Mutational series of an antibody Fv modelled against a PsiF repeat-containing protein

The target was a PsiF repeat-containing protein from Bradyrhizobium, or possibly one domain of it. The site was largely helical, with a few loop residues, and presented aromatic and methionine side chains alongside polar and charged ones.

Target sequence: MTLDEVVDTINKQKSCESAMKVFQDCQLTASGDVQLGAAVEKKCEADFMPGLNTAQQQAYKREMRVCDQKYRNKSGTMYLSFAAFCRAEVAQRYSQRALKAAGPKAR

Starting Fv: VH: QITLKESGPTLVKPTQTLTLTCTFSGFSLNTKFRSVSWIRQPPGKALEWLASIFYEDEKVNNPSLKSRLTVTKDTSKNQVVLTMTNMDPVDTATYYCARRSFLVFQPEDVFVWGQGTLVTVSS VL: DIQMTQSPSSLSTSVGDRVTITCRASQGIGLDLAWYQQKPGKAPKLLIYAADILASGVASRFSGSGSGTDFTFTISSLQPEDVATYFCQQYDSISFTFGQGTKLEIK

This is the structural model for those sequences.
Amino acid sequence: MTLDEVVDTINKQKSCESAMKVFQDCQLTASGDVQLGAAVEKKCEADFMPGLNTAQQQAYKREMRVCDQKYRNKSGTMYLSFAAFCRAEVAQRYSQRALKAAGPKAR
Amino acid sequence: QITLKESGPTLVKPTQTLTLTCTFSGFSLNTKFRSVSWIRQPPGKALEWLASIFYEDEKVNNPSLKSRLTVTKDTSKNQVVLTMTNMDPVDTATYYCARRSFLVFQPEDVFVWGQGTLVTVSS
Amino acid sequence: DIQMTQSPSSLSTSVGDRVTITCRASQGIGLDLAWYQQKPGKAPKLLIYAADILASGVASRFSGSGSGTDFTFTISSLQPEDVATYFCQQYDSISFTFGQGTKLEIK
Repeated sequence: MTLDEVVDTINKQKSCESAMKVFQDCQLTASGDVQLGAAVEKKCEADFMPGLNTAQQQAYKREMRVCDQKYRNKSGTMYLSFAAFCRAEVAQRYSQRALKAAGPKAR
Repeated sequence: QITLKESGPTLVKPTQTLTLTCTFSGFSLNTKFRSVSWIRQPPGKALEWLASIFYEDEKVNNPSLKSRLTVTKDTSKNQVVLTMTNMDPVDTATYYCARRSFLVFQPEDVFVWGQGTLVTVSS
Repeated sequence: DIQMTQSPSSLSTSVGDRVTITCRASQGIGLDLAWYQQKPGKAPKLLIYAADILASGVASRFSGSGSGTDFTFTISSLQPEDVATYFCQQYDSISFTFGQGTKLEIK
């Protein structure tokens, strides 16, 4: 499969969880993981981003920066892959919380 | 569900080459964000990381031992092989293989260890 | 190379006591710190990873805290089966290093 085909597969997933599974199981090179991770982030963000206030959005952005900073002094495509996955896991975590909280609490 | 087991000789003579095999189940090195590492522990001493091998066939050796170490994998057999040249009595240790996951927030533990195998280097 | 300094080197205390062990990293490692229990002749048993996440099947009396360079491991109420050597491991980099260990005994 090409990178574009895997991105399309991620975008077609019904859930953040299934999109993350596709990303984890992909056999493409590590350099493609930046694009794959971004696709997973977008899929997962749909579950929670509309419900975040300004402070919560800033907290989310801060967690994303932590992922980027974790590998900032490393070179090589493997570290780009790890950073992309770290960001995707942050988005997954926020999605899981939003889906769990999606009940009568909306009063 | 994840298991690892070390196999190979338990007695090696000085100058010989040690070859250990780690056979594992419950995960694959064809799947991203996992690695298998070799770690040893001399009797009564701290653990020492030896080498790691990754999904992309990338390998990293402990710099203090790098010229002596070779790590290879056979993903079809779920095996990783450590080769260590020019063995010396100071290399007597229990040798472990362990799986590391870079997936912190998944349901699996980050590290899973094999039982270890004692390798004695003596005449 | 990231050096791990563990304290104390040994500890003798009573059943039911609170036990505290510390590790210090020579440079910042974020949350990439694990704690292990090792009994004679056995493989290390993972107790805690990511500084404070309890591993599968590990008793709740074990806990961890800290980030950056200073980390703490706690047993809230020591049990007889907890007699072992405990050590920390950093895994912030591709290579990883271990503390020298704390031998825990019961009076």

All structures and effects described here were computed, not measured. Fv residues are labelled heavy or light and numbered sequentially along each chain. Each mutant was built on and compared with the current lead, initially the starting Fv, which had no reliable placement on the target.

1. Heavy Thr31→Glu/Phe105→Ile was predicted to weaken binding. The mutations added a negative charge to CDR-H1 and exchanged an aromatic ring in CDR-H3 for a branched aliphatic group. Neither the mutant nor the starting Fv could be placed with confidence, so contacts offered no explanation. The pair was discarded.

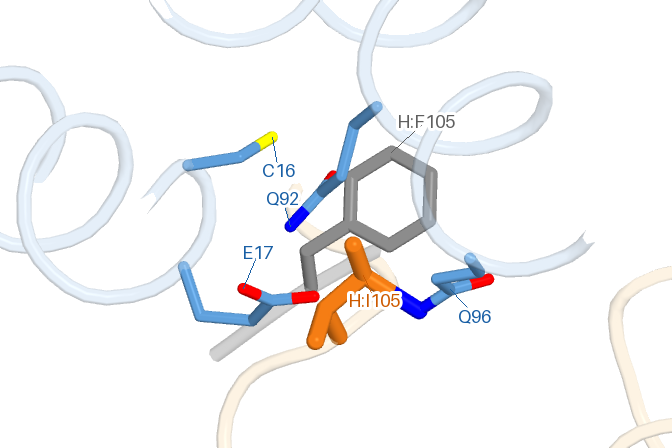
Heavy Phe105→Ile, with the earlier Fv overlaid on the new pose, showing the old side chain in gray, the new one in orange and target Cys16, Glu17, Gln92 and Gln96 in blue. Here and below, any dashes link polar atoms that lie close in one sampled model; the description keeps to bonds found in a majority of the models.

2. Heavy Gln106→Leu underperformed the starting Fv in silico. Leucine removed an amide capable of hydrogen bonding from CDR-H3, which may indicate a preference for a polar group there, but both poses were too uncertain to identify a partner. Glutamine was retained.

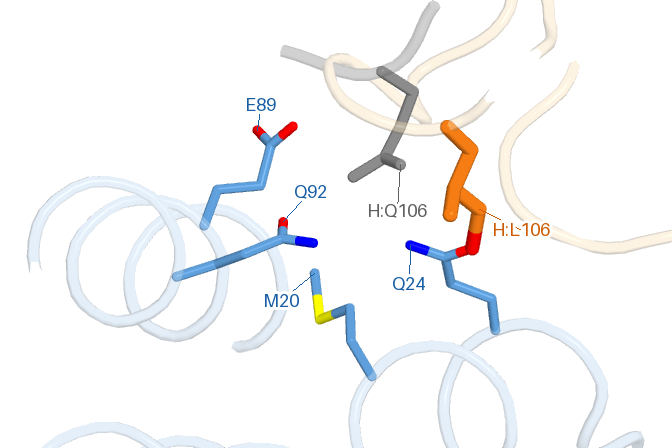
Heavy Gln106→Leu with target Met20, Gln24, Glu89 and Gln92.

3. The mutant heavy Phe105→Ser/light Asp32→Gly was predicted to bind more weakly. It lacked both a large hydrophobic side chain in CDR-H3 and a carboxylate in CDR-L1. The binding geometry remained unresolved and the two effects could not be separated. The starting Fv stayed the current lead.

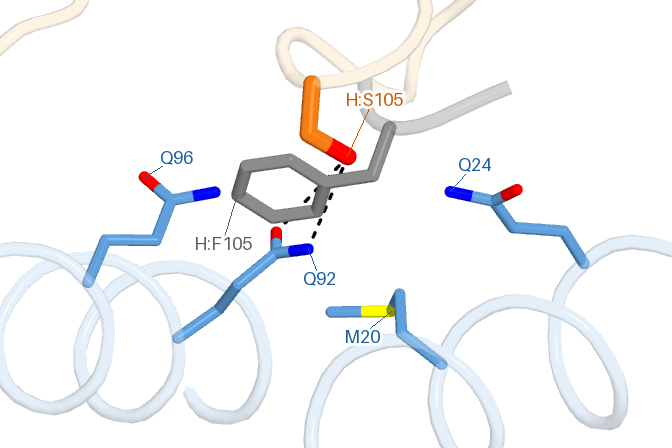
Heavy Phe105→Ser, with the earlier Fv overlaid on the new pose, beside target Met20, Gln24, Gln92 and Gln96.

4. Heavy Tyr55→Trp/light Gly30→Tyr was predicted to strengthen binding and became the current lead. The Fv now adopted a defined pose. Heavy Trp55 in CDR-H2 lay against target Met78 and Phe82, while light Tyr30 in CDR-L1 contacted target Glu63 and Val66 and formed a hydrogen bond to the glutamate. A broad indole suits a methionine and phenylalanine surface, and tyrosine offers a ring and hydroxyl that glycine lacks, so either mutation or both could have been responsible.

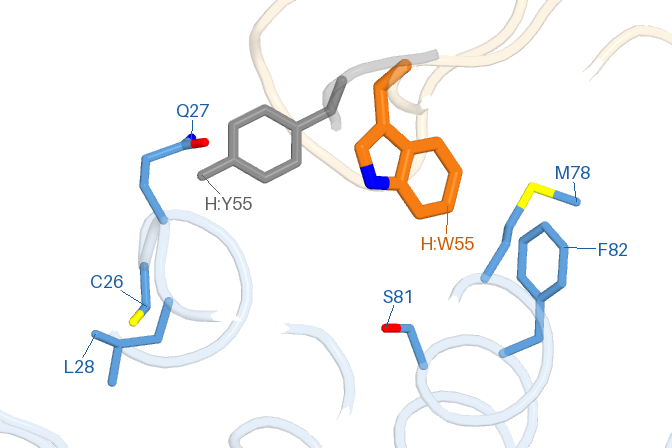
Heavy Tyr55→Trp with target Cys26, Gln27, Leu28, Met78, Ser81 and Phe82.

5. Heavy Lys32→Ile was predicted to be strongly deleterious and was not kept. In the current lead, this CDR-H1 lysine formed a salt bridge with target Asp33 and donated a hydrogen bond to the backbone of target Cys26. An isoleucine side chain can do neither, which probably explained why the mutant no longer settled into a reliable pose.

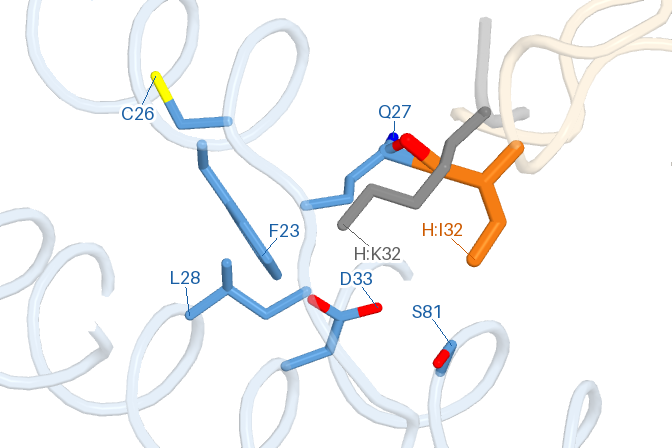
Heavy Lys32→Ile with target Phe23, Cys26, Gln27, Leu28, Asp33 and Ser81.

6. With heavy Lys32→Tyr, the Fv was predicted to bind much more weakly, and its placement became uncertain. Tyrosine can donate a hydrogen bond but has no positive charge to pair with target Asp33. Together with the isoleucine result, this suggested that the position needed the charge and flexible reach of lysine, which was retained.

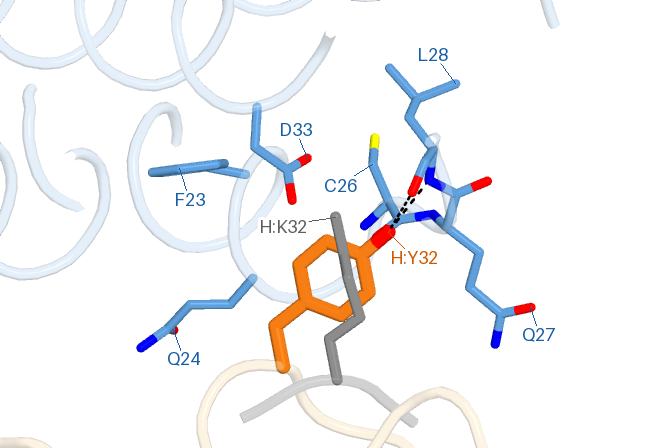
Heavy Lys32→Tyr with target Phe23, Gln24, Cys26, Gln27, Leu28 and Asp33.

7. Heavy Lys32→Phe/light Tyr30→Phe underperformed in silico by a wide margin and was discarded. The mutations removed the amine that had engaged target Cys26 and Asp33, as well as the hydroxyl available to target Glu63, and no dependable pose remained. Replacing the lysine alone had already caused large losses, so the value of the light-chain hydroxyl could not be judged.

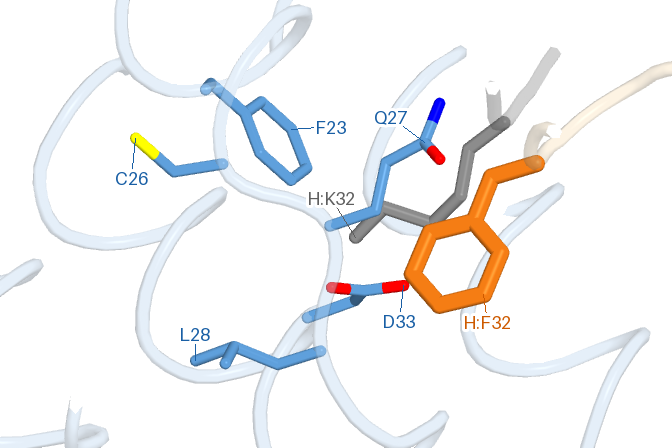
Heavy Lys32→Phe with target Phe23, Cys26, Gln27, Leu28 and Asp33.

8. Heavy Phe102→Trp was predicted to weaken binding. The original CDR-H3 phenylalanine rested against target Phe82, whereas the mutant could not be positioned reliably. Because tryptophan is also aromatic, the loss suggested that ring size or shape mattered at this contact. Phenylalanine was kept.

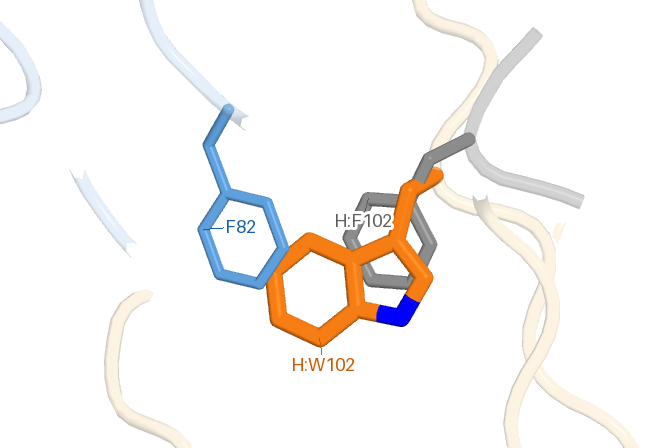
Heavy Phe102→Trp with target Phe82.

9. Heavy Glu58→Tyr was predicted to be neutral. Both residues at this CDR-H2 position contacted target Met78, but only glutamate formed a hydrogen bond to target Tyr79. Elsewhere, heavy Arg34 gained a hydrogen bond to target Gln24, and light Tyr30 lost its hydrogen bond and packing with target Glu63. These changes may have offset one another or simply mattered little. The current lead was unchanged.

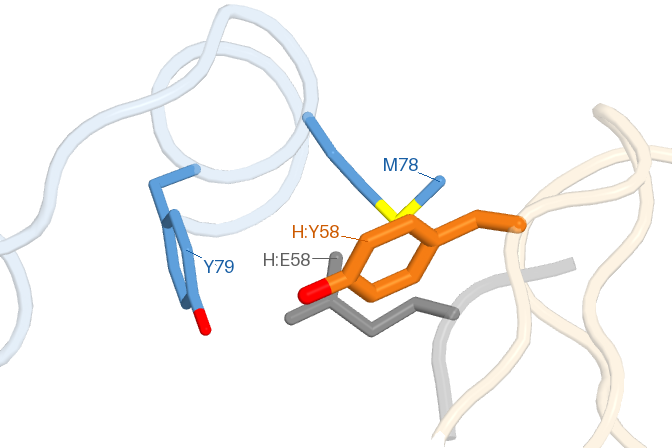
Heavy Glu58→Tyr with target Met78 and Tyr79.

10. For heavy Phe33→Ala/Phe102→Gly, much weaker binding was predicted, and the pair was dropped. Heavy Phe33 in CDR-H1 had contacted target Gln24 and Phe85, and heavy Phe102 had contacted target Phe82. Without both rings, the Fv had no well-defined pose. Lost hydrophobic surface and a more flexible CDR-H3 were plausible causes, but the effect could not be assigned to either mutation.

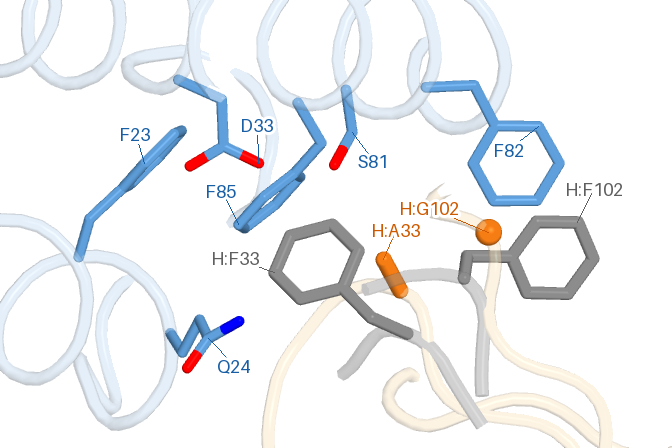
Heavy Phe33→Ala/Phe102→Gly with target Phe23, Gln24, Asp33, Ser81, Phe82 and Phe85.

11. Heavy Trp55→Phe/Leu103→Glu was predicted to be deleterious. The first mutation shrank the ring lying on target Met78 and Phe82. The second introduced a carboxylate where the CDR-H3 leucine had touched target Gln24 and Glu89. Repulsion from that target glutamate or reduced packing could have contributed, although the mutant's pose was too uncertain to show either. Neither mutation was carried forward.

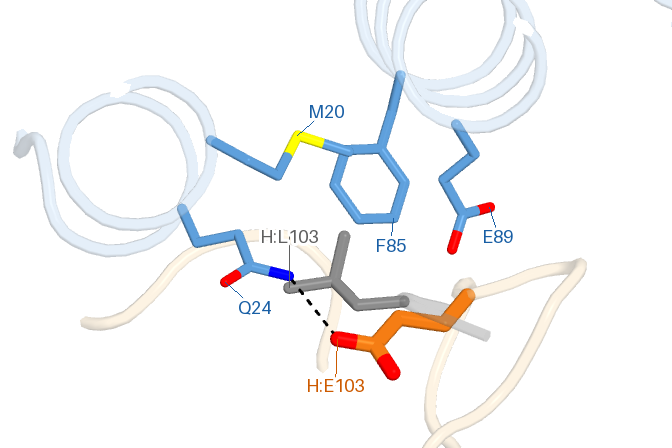
Heavy Leu103→Glu with target Met20, Gln24, Phe85 and Glu89.

12. Heavy Phe102→Arg was predicted to weaken binding greatly and was rejected. A flexible, charged side chain replaced the ring next to target Phe82, and the Fv lost its defined placement. Since tryptophan had also been unfavourable, though less so, the position appeared to prefer a nonpolar group of about the size of phenylalanine.

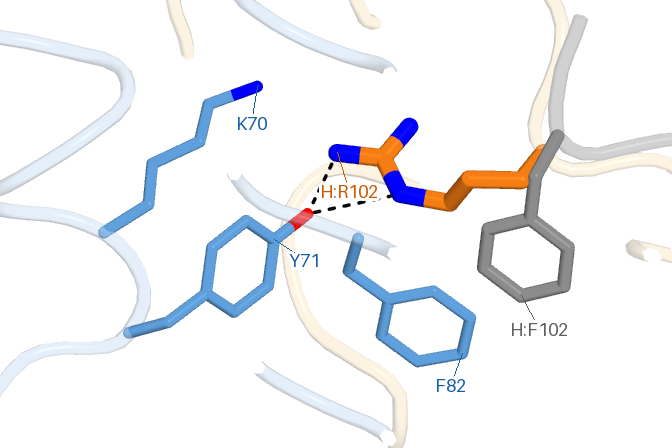
Heavy Phe102→Arg with target Lys70, Tyr71 and Phe82.

13. In silico, heavy Phe54→Asn/Phe105→Met markedly underperformed the current lead. Heavy Phe54 in CDR-H2 had covered target Met78 and Phe82. Heavy Phe105 had lain along target Glu89, Gln92 and Arg93, with backbone hydrogen bonds to target Glu89 and Gln96. The mutant gave no trustworthy pose and was set aside. A small polar asparagine seemed a poor match for the hydrophobic patch, but its effect was not isolated from that of the methionine.

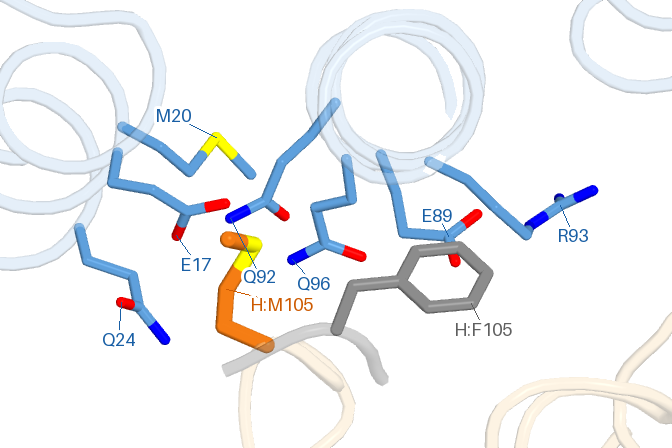
Heavy Phe105→Met with target Glu17, Met20, Gln24, Glu89, Gln92, Arg93 and Gln96.

14. The mutant heavy Arg34→Ile was predicted to bind more tightly and became the current lead. The CDR-H1 arginine had only grazed target Gln24, and isoleucine made no consistent target contact. Nearby, heavy Asn30, Thr31 and Lys32 gained packing against target Gln27, Gln24 and Phe23, respectively. Heavy Phe54 lost contact with target Phe82, as did heavy Leu103 with target Gln24, and light Tyr30 lost its hydrogen bond to target Glu63. The benefit was therefore probably indirect, perhaps arising from better seating of CDR-H1.

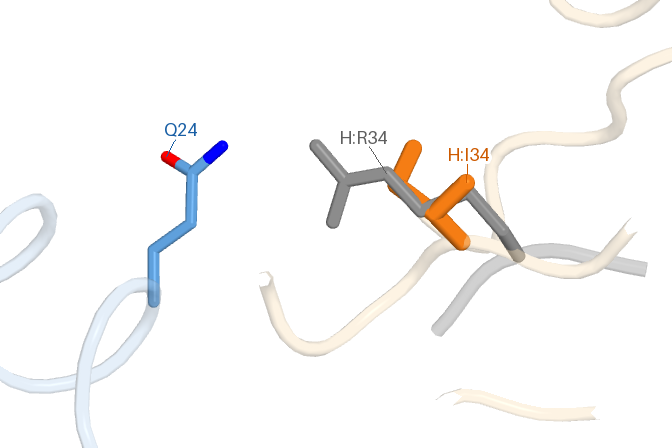
Heavy Arg34→Ile with target Gln24.

15. Heavy Asn30→Tyr/Phe33→Ile was predicted to be strongly beneficial, and both mutations were carried forward. Heavy Tyr30 contacted target Gln27, as the asparagine had. Heavy Phe33 had by now touched target Met20, Phe23, Gln24 and Phe85, whereas isoleucine lay against target Phe82 and Phe85. Heavy Phe54 regained target Phe82, and heavy Trp55 exchanged target Phe85 for Met78 and Ser81. Contacts of heavy Lys32 with target Phe23 and of light Tyr30 with target Val66 were lost. The smaller isoleucine may have let CDR-H2 settle onto the hydrophobic patch, and tyrosine may have offered a broader packing surface, but their shares were unresolved.

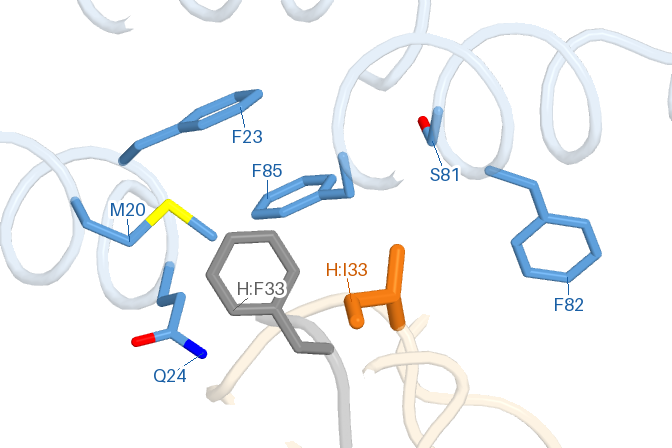
Heavy Phe33→Ile with target Met20, Phe23, Gln24, Ser81, Phe82 and Phe85.

16. Heavy Ile33→Ala/Phe105→Leu outperformed the current lead in silico and was adopted. Alanine kept the contact with target Phe85 but not Phe82. Leucine preserved the backbone hydrogen bond to target Glu89 and the packing against target Glu89 and Arg93, and also reached target Gln92. Heavy Lys32 gained a backbone hydrogen bond to target Gln24, light Ser93 gained a hydrogen bond to target Lys74, and light Tyr30 returned to target Val66. Heavy Trp55 lost target Met78 and Ser81, and heavy Leu103 lost target Met20. The smaller side chains may jointly have allowed a shift that favoured the new hydrogen bonds.

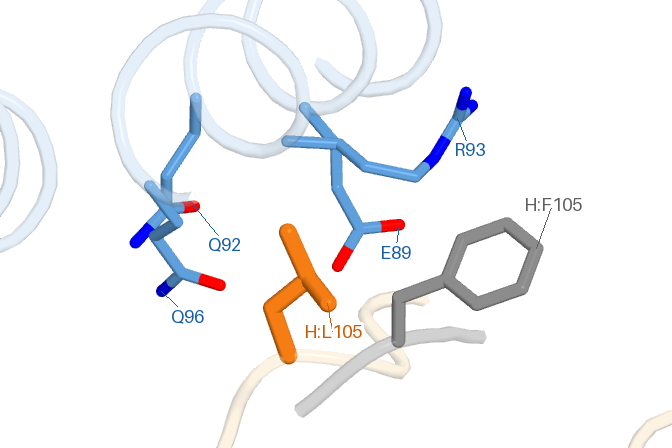
Heavy Phe105→Leu with target Glu89, Gln92, Arg93 and Gln96.

Mutant 16 was the best of the series, with a confidently modelled interface and far stronger predicted binding than the starting Fv. It differed from the start by heavy Asn30→Tyr/Phe33→Ala/Arg34→Ile/Tyr55→Trp/Phe105→Leu and light Gly30→Tyr.

Final Fv: VH: QITLKESGPTLVKPTQTLTLTCTFSGFSLYTKAISVSWIRQPPGKALEWLASIFWEDEKVNNPSLKSRLTVTKDTSKNQVVLTMTNMDPVDTATYYCARRSFLVLQPEDVFVWGQGTLVTVSS VL: DIQMTQSPSSLSTSVGDRVTITCRASQGIYLDLAWYQQKPGKAPKLLIYAADILASGVASRFSGSGSGTDFTFTISSLQPEDVATYFCQQYDSISFTFGQGTKLEIK

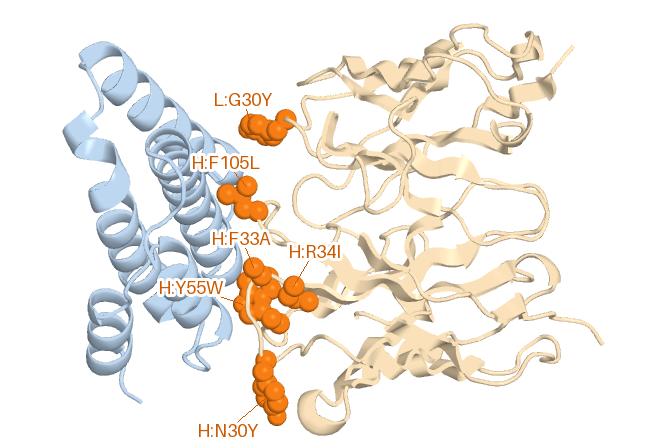
The final complex, with the target in pale blue, the Fv in pale orange and side chains differing from the start as orange spheres.

Overall, the predictions favoured a charged anchor beside a hydrophobic cluster. The anchor was heavy Lys32, which in the final model paired with target Asp33 and formed hydrogen bonds to target Gln24 and the Leu28 backbone. The cluster placed aromatic heavy Phe54, Trp55 and Phe102, together with light Ile94, around target Phe82, with further contacts to target Met78 and Tyr79. CDR-H3 laid heavy Leu103 and Leu105 along target Phe85 to Arg93, while its backbone bonded to target Glu89. Polar contacts completed the interface: heavy Gln106 and Thr31 with target Gln24 and Asp25, and light Asp32 and Ser93 with target Lys70 and Lys74, respectively.

Isoleucine was preferred to arginine at heavy 34 despite making no steady contact. Tyrosine at position 30 of each chain, tryptophan at heavy 55, leucine at heavy 105 and a smaller nonpolar residue at heavy 33 were also favoured, although only paired mutations supported them. The predictions argued against uncharged replacements for heavy Lys32, a larger or charged residue at heavy 102 and leucine at heavy 106. Less directly, they disfavoured glycine at heavy 102, a small polar residue at heavy 54 and an acidic one at heavy 103, next to target Glu89.